# Side Chains at Work: A Nanobody on Urease Subunit Gamma

The surface in question is mostly helical, with a short loop at each end of the patch. Greasy side chains, a tryptophan among them, lie between arginines and acidic residues, so a binder here has to satisfy both oil and charge. The target is urease subunit gamma, part of the enzyme that breaks down urea, and the binder is a nanobody that covers this patch with its three CDR loops. Every structure and every outcome below is computed, not measured, and whether any of these designs really binds is unknown.

Target, urease subunit gamma: MRLTPSDQEKLLLSVAGMVARDRLARGVRLNHPEAVALLATWVLERARDGDASVEQLMDDGRRVLTREQLMDGIPELLDEVQVEATFPDGRKLVTLHHPVA

Starting nanobody: EVQLVESGGGLVQPGGSLRLSCAASGFTFSVSAMAWFRQAPGKEREFVAESWLFFPAEYGASVVGRFTMSRDDSKNTVYLQMNSLRAEDTAVYYCAAGRRPGLRRKPDYWGQGTLVTVSS

Modelled complex:
């Protein structure tokens, strides 16, 4: 049995998100790909759960990570994170604008 | 102002079950780490469980398999379902919160606690 390309991408993103979580729990600041992975997997999982709208995710997404959780310069590199996610009522684009202040 | 208010404590027989609740306010609940701790008389405060975002909850070794932590973002509330209770589970149970996972090391906020007594 082999995974589809979409399944492979989701698995990789999930693993990267778990790495990011572990690093934060140990007090280690995230690099750019780790921060993106955490934000993206958060969006994907919240969409799947179906208990939040795109607007709510865009608002909450600005509070998932703080500047202190990221390596110097990374907040400025996170200008925009776009995730196409499947909600109970269809696929939608979630765009996190400046998710770290 | 951040507030964490625990409830649901009480007296229960060994082998019984009890469900604790912690109502939270004053912060963005859906993106915060939430945890349960407990402190038995004369003992140090012990980590019980932690929930953050979509990740599977983490549990202390003494409660894994018996306790289940969950959260309801619509009510800004976390729960601790305690099954197969034992006398050594007797303690004041505290809700805790913070911006990042790993609250075992340093929670930012604490509740007042709710007493659970497991006795015949």
């Amino acid at each position: 049995m082999r995974l589809t390309p979409s399944d492979q991408e989701k698995l990789l993103l999930s693993v990267a998100g778990m790495v990011a979580r572990d690093r934060l729990a140990r007090g280690v600041r995230l690099n750019h790909p780790e921060a993106v992975a955490l934000l993206a997997t958060w969006v994907l999982e919240r969409a799947r759960d179906g208990d939040a709208s795109v607007e709510q995710l865009m608002d909450d997404g600005r509070r998932v990570l703080t500047r202190e959780q990221l390596m110097d310069g990374i907040p400025e590199l996170l200008d925009e994170v776009q995730v196409e996610a499947t909600f109970p009522d269809g696929r939608k684009l979630v765009t996190l604008h400046h998710p770290v202040a | 102002e951040v507030q964490l208010v625990e409830s649901g404590g009480g007296l229960v027989q060994p082998g019984g079950s009890l469900r604790l609740s912690c109502a939270a306010s004053g912060f963005t609940f859906s993106v915060s780490a939430m945890a349960w701790f407990r402190q038995a008389p004369g003992k140090e405060r012990e980590f019980v469980a932690e929930s953050w975002l979509f990740f599977p909850a983490e549990y202390g070794a003494s409660v894994v398999g018996r306790f289940t932590m969950s959260r309801d973002d619509s009510k800004n509330t976390v729960y601790l379902q305690m099954n197969s209770l034992r006398a050594e589970d007797t303690a004041v149970y505290y809700c805790a919160a913070g911006r990042r996972p790993g609250l075992r090391r340093k929670p930012d906020y604490w509740g007042q606690g709710t007493l659970v007594t497991v006795s015949s």

Numbers run sequentially along each chain as shown, not by an antibody scheme.

In the starting model, the binder's CDR2 does much of the work. F55 sits among the target's G17, M18, R21 and L38; W52 covers R21, L24 and L38; L53 and F54 lie on the target's W42. The binder's E50 and E58 both form salt bridges with the target's R21. From CDR1, T28 and S30 hydrogen-bond to the target's R63 and D60, while V31 rests against D60, R63 and V64. From CDR3, P101 covers the target's R21, L24 and A25, and R99, R100 and R105 reach its loops and Q69.

Each round edits the parent, meaning the best design so far. The first parent is the starting nanobody.

## 1. Positions 28, 99, 100 and 105

Is predicted binding lost with T to W at position 28, R to G at 99, R to F at 100 and R to V at 105? Yes, it declines by a wide margin, and the parent stays.

The model finds no reliable placement for this variant, so there are no new contacts to read. In the parent, the side chains of R99 and R105 hydrogen-bond to the target's backbone, at R63 and at A25 and R26. Neither glycine nor valine has a side chain that can do that. With four edits together, the blame can't be divided.

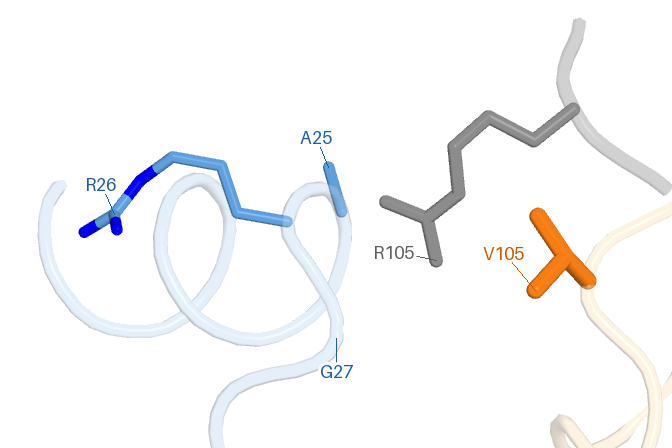
Binder edit R to V at position 105, laid onto the earlier pose near the target's A25, R26 and G27, with the old side chain gray, the new one orange and the target's residues blue. The close-ups each come from a single predicted structure, whose polar contacts are dashed; a bond that most other predictions lack is treated as absent in the text.

## 2. Positions 31, 53, 55 and 105

Is the variant with V to A at position 31, L to K at 53, F to V at 55 and R to K at 105 a weaker or stronger predicted partner for the target? Weaker, it appears, and by a lot; the parent is kept.

Again the prediction gives no trustworthy pose. Three of the edits shrink or charge side chains that meet the target through nonpolar contact: V31 near V64, L53 on W42, and F55 between M18 and L38. Losing greasy surface is a plausible cause, but the round doesn't show which edit matters most.

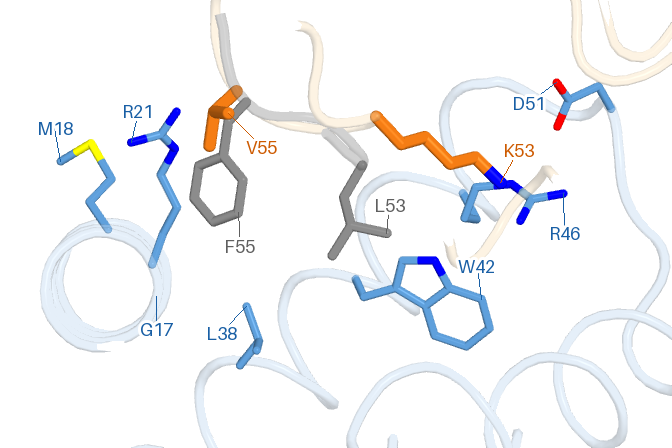
Binder edits F to V at position 55 and L to K at position 53, laid onto the earlier pose near the target's G17, M18, R21, L38, W42, R46 and D51.

## 3. Position 58

Should I expect E to D at position 58 to leave predicted binding to the target intact, or change it? Leave it roughly intact; with no clear gain, the parent carries on unchanged.

The parent's E58 forms a salt bridge with the target's R21. Aspartate has the same charge on a shorter side chain, and here it makes only glancing contact with R21. The parent's E50 also pairs with that arginine, which may be why the loss costs so little.

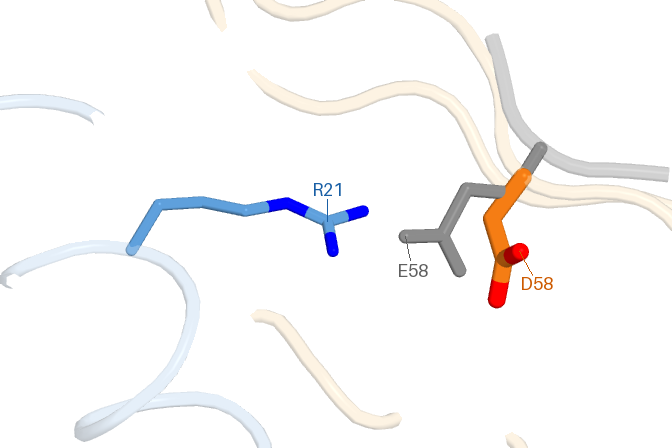
Binder edit E to D at position 58, near the target's R21.

## 4. Positions 54, 55, 101 and 105

Will F to L at position 54, F to K at 55, P to L at 101 and R to N at 105 let the binder engage the target more strongly? No, far less strongly by prediction, so the parent remains.

No dependable pose emerges. The parent's F54 lies against the target's T41, W42 and E45, and F55 against G17, M18, R21 and L38. Both aromatic rings go at once, along with P101 and R105, so this round alone can't say which change does the damage.

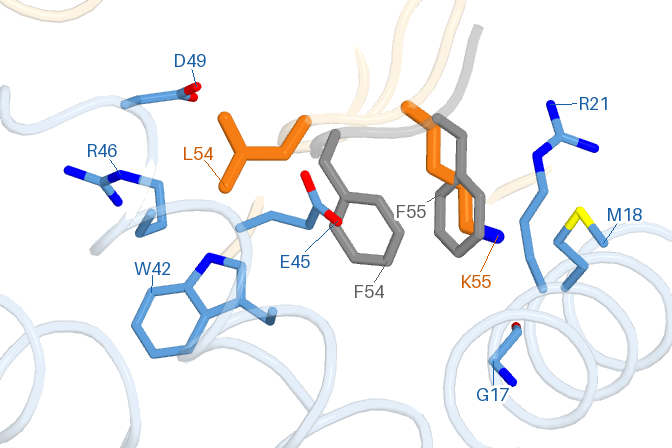
Binder edits F to K at position 55 and F to L at position 54, laid onto the earlier pose near the target's G17, M18, R21, W42, E45, R46 and D49.

## 5. Position 55

Is predicted binding lost with F to K at position 55? Yes, it drops sharply, and the parent holds.

This single edit is enough to leave the model without a credible pose. The parent's phenylalanine is surrounded by the target's M18 and L38, with R21 alongside. Lysine gives up the ring and brings a positive charge near an arginine that is already positive, a likely reason for the failure.

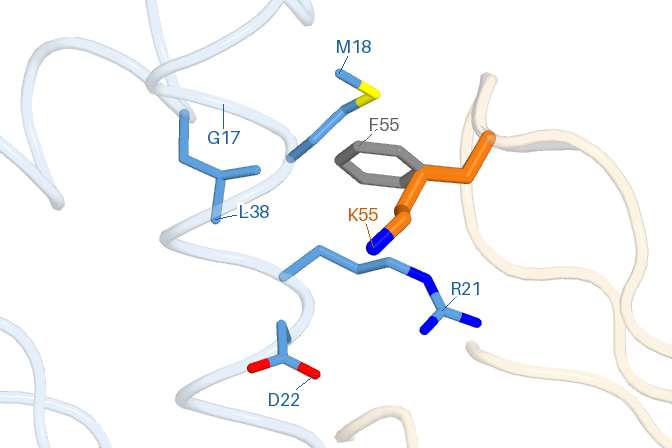
Binder edit F to K at position 55, laid onto the earlier pose near the target's G17, M18, R21, D22 and L38.

## 6. Positions 28, 30, 54 and 58

Is the variant with T to S at position 28, S to R at 30, F to I at 54 and E to D at 58 a weaker or stronger predicted partner for the target? Stronger, it appears, by a plain margin. All four edits carry forward into the new parent.

S28 keeps the hydrogen bond to the target's R63 but loses the packing there. R30 replaces a hydrogen bond to the target's D60 with a salt bridge and also touches Q56, though it sits near the like-charged R46. I54 stays on W42 and E45, giving up T41 for R46. D58 has no steady contact. The new charge pair at D60 is an attractive explanation, but the four edits share the credit.

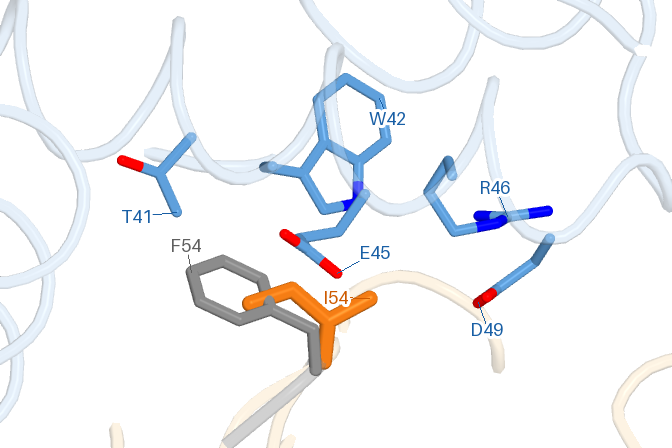
Binder edit F to I at position 54, near the target's T41, W42, E45, R46 and D49.

## 7. Positions 30, 53, 54 and 105

Should I expect R to S at position 30, L to G at 53, I to F at 54 and R to G at 105 to leave predicted binding to the target intact, or change it? Change it, much for the worse; the parent stays.

The edits at 30 and 54 restore the starting residues, while those at 53 and 105 remove side chains altogether. The parent's L53 covers the target's W42, and its R105 side chain hydrogen-bonds to the backbone of R26. Glycine can do neither, which may contribute, but with no reliable pose the causes remain tangled.

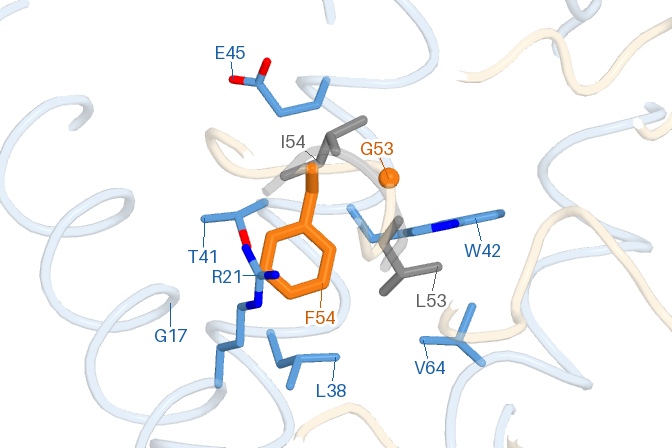
Binder edits I to F at position 54 and L to G at position 53, near the target's G17, R21, L38, T41, W42, E45 and V64.

## 8. Position 100

Will R to G at position 100 let the binder engage the target more strongly? Yes, far more strongly by prediction. Glycine carries forward, and this variant becomes the parent.

The parent's R100 lies against the target's Q69, and glycine barely meets it. In exchange, the neighboring R99 now packs against the target's T66. Removing a bulky side chain may give the loop more room, but the listed contacts explain only part of so large a gain.

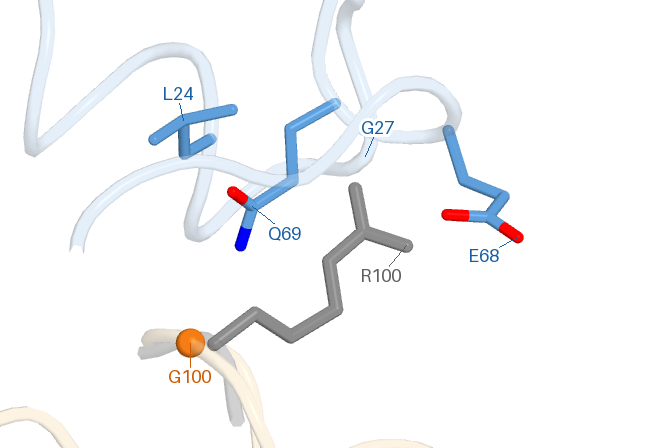
Binder edit R to G at position 100, near the target's L24, G27, E68 and Q69.

## 9. Position 99

Is predicted binding lost with R to I at position 99? Yes, it declines, and the parent is retained.

Isoleucine leaves T66 and settles against the target's W42, D60 and R63. Meanwhile S28 loses its hydrogen bond to R63, and V31 loses its contact with D60. A nonpolar side chain is a poor match for the charged pair D60 and R63, which may be part of the cost.

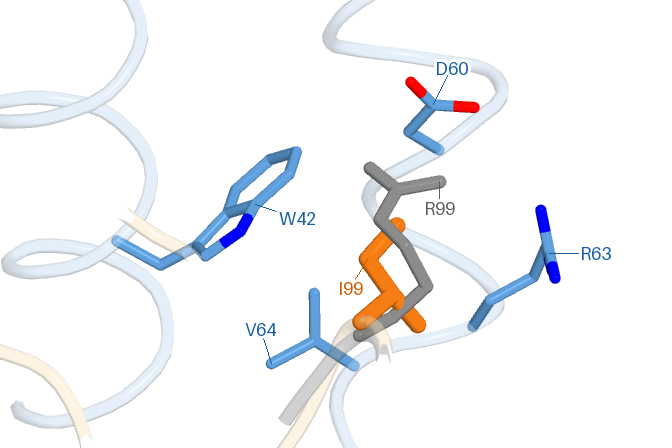
Binder edit R to I at position 99, with the old binder laid onto the new pose, near the target's W42, D60, R63 and V64.

## 10. Positions 30, 53, 54 and 100

Is the variant with R to K at position 30, L to I at 53, I to S at 54 and G to D at 100 a weaker or stronger predicted partner for the target? Weaker, it appears, and greatly so; the parent continues.

The binder can't be placed with confidence. Two of the edits are mild, since lysine keeps the positive charge and isoleucine stays greasy. Serine is a sharper change: it is small and polar where the parent's I54 covers the target's W42. That makes it a suspect, not a proven cause.

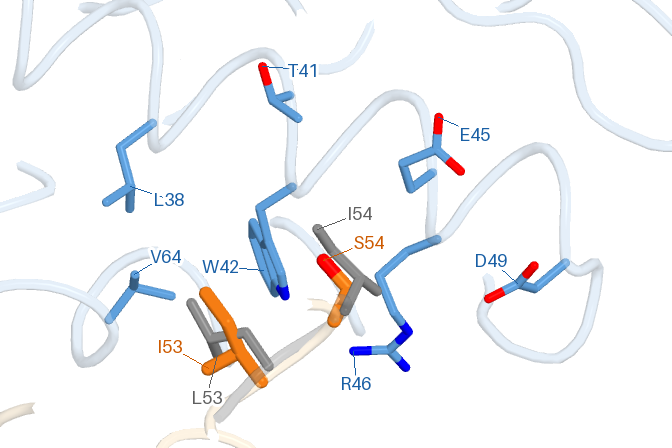
Binder edits I to S at position 54 and L to I at position 53, laid onto the earlier pose near the target's L38, T41, W42, E45, R46, D49 and V64.

## 11. Position 50

Should I expect E to G at position 50 to leave predicted binding to the target intact, or change it? Change it, for the worse, so E50 stays in the parent.

The parent's E50 forms a salt bridge with the target's R21, and glycine makes no steady contact at all. Since D58 no longer engages R21 either, the arginine is probably left without an acidic partner from the binder.

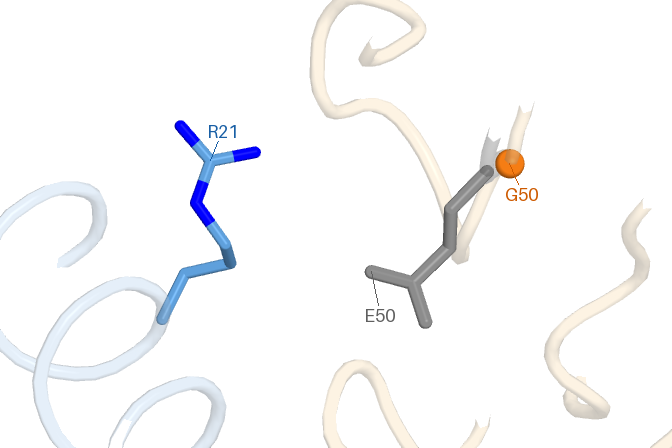
Binder edit E to G at position 50, near the target's R21.

## 12. Position 101

Will P to I at position 101 let the binder engage the target more strongly? No, less strongly by prediction, and the parent keeps its proline.

Isoleucine touches the same three target residues as proline: R21, L24 and A25. The contacts therefore don't explain the loss. Proline is the more rigid residue, so the shape of the loop may matter, but nothing here shows that directly.

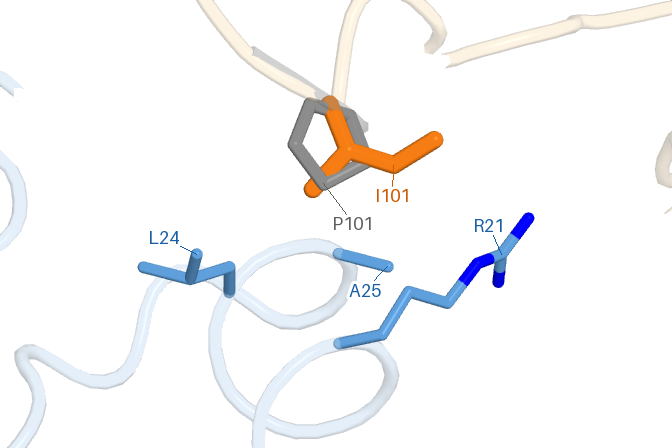
Binder edit P to I at position 101, near the target's R21, L24 and A25.

## 13. Position 31

Is predicted binding lost with V to T at position 31? Yes, and heavily, so valine remains in the parent.

On paper the edit looks harmless. Threonine keeps the contacts with the target's D60, R63 and V64, and its side chain adds a hydrogen bond to the backbone of R63. The two residues are close in size, so the main difference is polarity. Why that should cost so much, the contacts don't reveal.

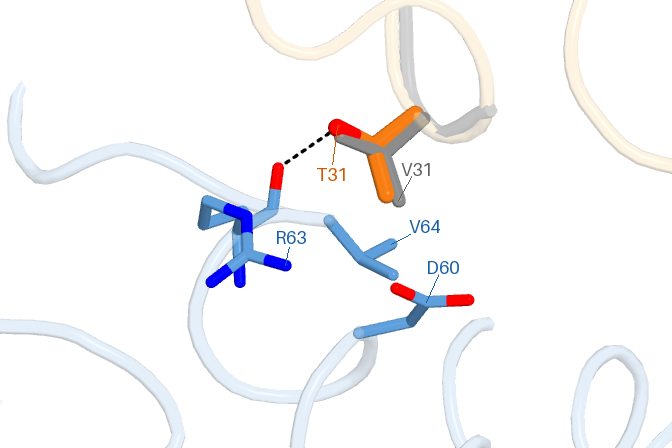
Binder edit V to T at position 31, near the target's D60, R63 and V64.

## 14. Position 99 again

Is the R to K variant at position 99 a weaker or stronger predicted partner for the target? Apparently neither, and the parent stays as it is.

Lysine only grazes the target's T66 and Q69, where the parent's arginine packs on T66. Losing most of that contact makes little difference. What the two residues share is a long, positively charged side chain, which may be what the position needs.

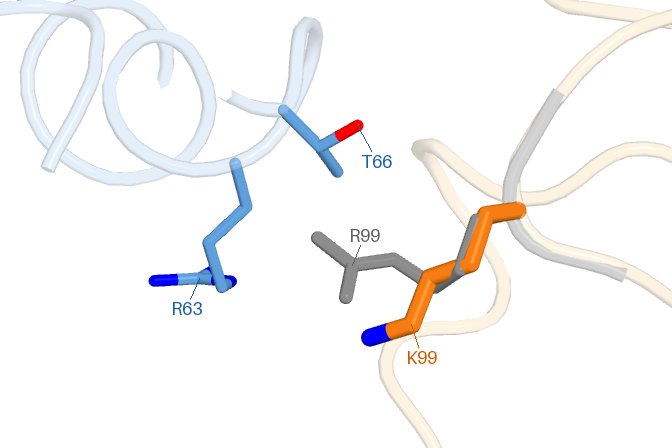
Binder edit R to K at position 99, near the target's R63 and T66.

## 15. Positions 30, 54, 99 and 101

Should I expect R to S at position 30, I to F at 54, R to E at 99 and P to I at 101 to leave predicted binding to the target intact, or change it? Change it, much for the worse; the parent is untouched.

Most contacts survive. F54 lies on the target's T41, W42 and E45, E99 still meets T66, and I101 covers the same residues as before. But S30 offers D60 a hydrogen bond in place of a salt bridge, and F55 loses L38. Of the four edits, only P to I at 101 has been seen alone, where it is already unfavorable; the rest of the loss can't be assigned.

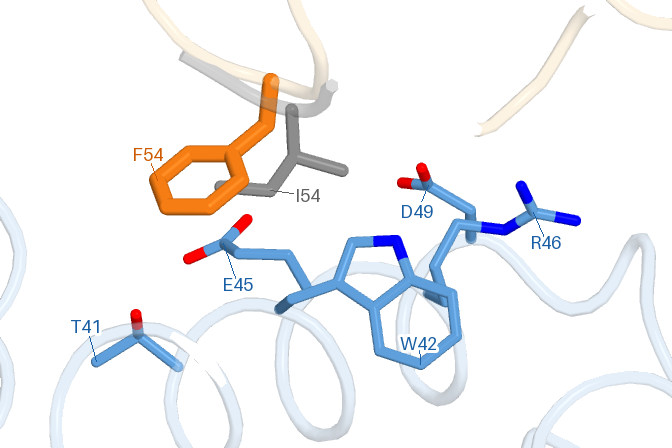
Binder edit I to F at position 54, near the target's T41, W42, E45, R46 and D49.

## 16. Position 53

Will L to V at position 53 let the binder engage the target more strongly? No, less strongly by prediction, and leucine stays in the parent.

Valine still rests on the target's W42, and the binder's W52 even gains contact with V64. Valine is the smaller residue, though, so it probably covers less of the tryptophan.

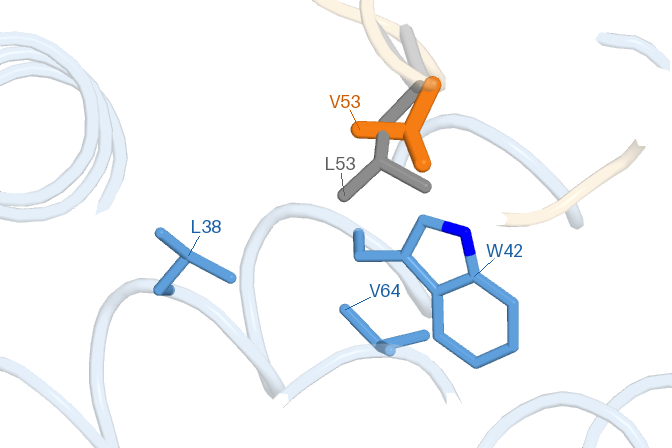
Binder edit L to V at position 53, near the target's L38, W42 and V64.

## 17. Positions 28, 50, 54 and 105

Is predicted binding lost with S to Q at position 28, E to D at 50, I to P at 54 and R to K at 105? Yes, by a large margin, and the parent stands.

Q28 keeps the hydrogen bond to the target's R63 and packs on it too, and P54 holds the same contacts as isoleucine. The target's R46 gains a hydrogen bond from the backbone of R30 and a salt bridge from D73. Against that, D50 hardly reaches R21, and K105 has no steady contact. L53 comes off W42, F55 off G17, and R99 off T66. The shorter acid at 50 may contribute, but the four effects can't be separated.

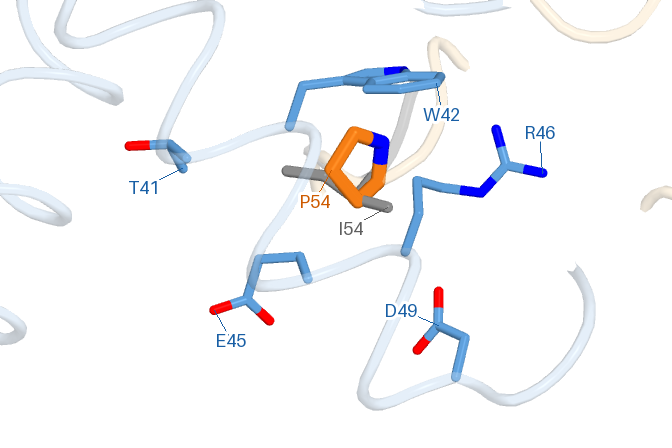
Binder edit I to P at position 54, near the target's T41, W42, E45, R46 and D49.

## 18. Position 30

Is the R to G variant at position 30 a weaker or stronger predicted partner for the target? Weaker, it appears, by a wide margin, so R30 is kept.

Glycine has no side chain and no charge, so the salt bridge with the target's D60 disappears. Contacts elsewhere go as well: F55 loses L38, and R99 loses T66. Losing the charge pair is the likeliest reason.

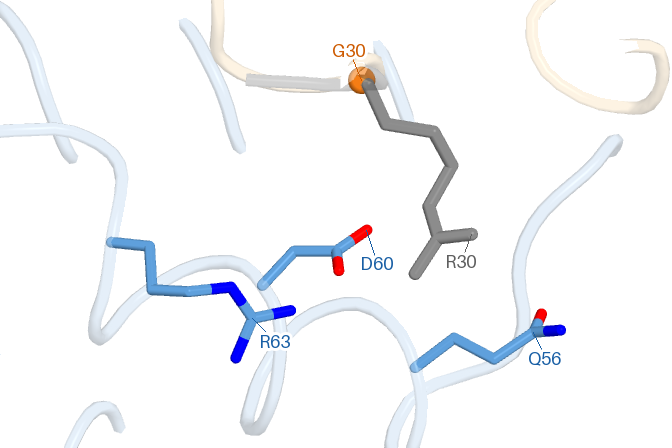
Binder edit R to G at position 30, near the target's Q56, D60 and R63.

## The design that results

The best design is the parent set in round 8. It differs from the start by T to S at position 28, S to R at 30, F to I at 54, E to D at 58 and R to G at 100, and it is predicted to bind far more strongly than the start.

Final nanobody: EVQLVESGGGLVQPGGSLRLSCAASGFSFRVSAMAWFRQAPGKEREFVAESWLIFPADYGASVVGRFTMSRDDSKNTVYLQMNSLRAEDTAVYYCAAGRGPGLRRKPDYWGQGTLVTVSS

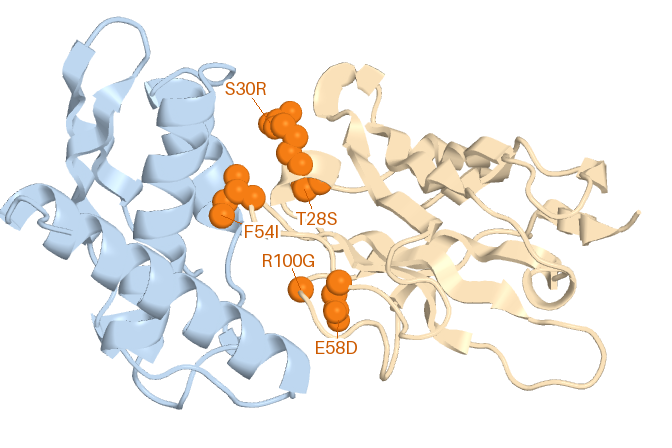
The whole final complex, with the target pale blue, the binder pale orange, and the side chains that differ from the start shown as orange spheres.

## What this target wants from a binder

The predictions favor a greasy CDR2 with acid and base placed at particular points around it. Position 55 wants a large aromatic side chain between the target's M18 and L38; lysine there is ruinous even alone. Position 53 wants leucine on W42, since valine is weaker. Position 54 accepts isoleucine or phenylalanine on the same tryptophan, though neither has been isolated. W52 is never edited, so its importance is only suggested by its contacts.

Charge should match charge. Position 50 wants glutamate facing the target's R21: glycine is worse, and aspartate appears only in a failed group. Position 30 favors arginine facing D60, and glycine there is very costly. Position 99 takes arginine or lysine about equally but not isoleucine. Position 58 tolerates either acid.

Some preferences are clear without being explained. Valine at 31 and proline at 101 both outdo substitutes that keep their contacts, so a contact list alone is a poor guide there. Glycine at 100 is strongly favored over arginine. Small hydroxyl residues serve at 28, next to R63. Changes to R105 occur only within failed groups, so keeping it is caution, not proof.

What to avoid is positive charge beside R21, lost acid at 50, lost charge at 30, and trimmed greasy side chains over W42.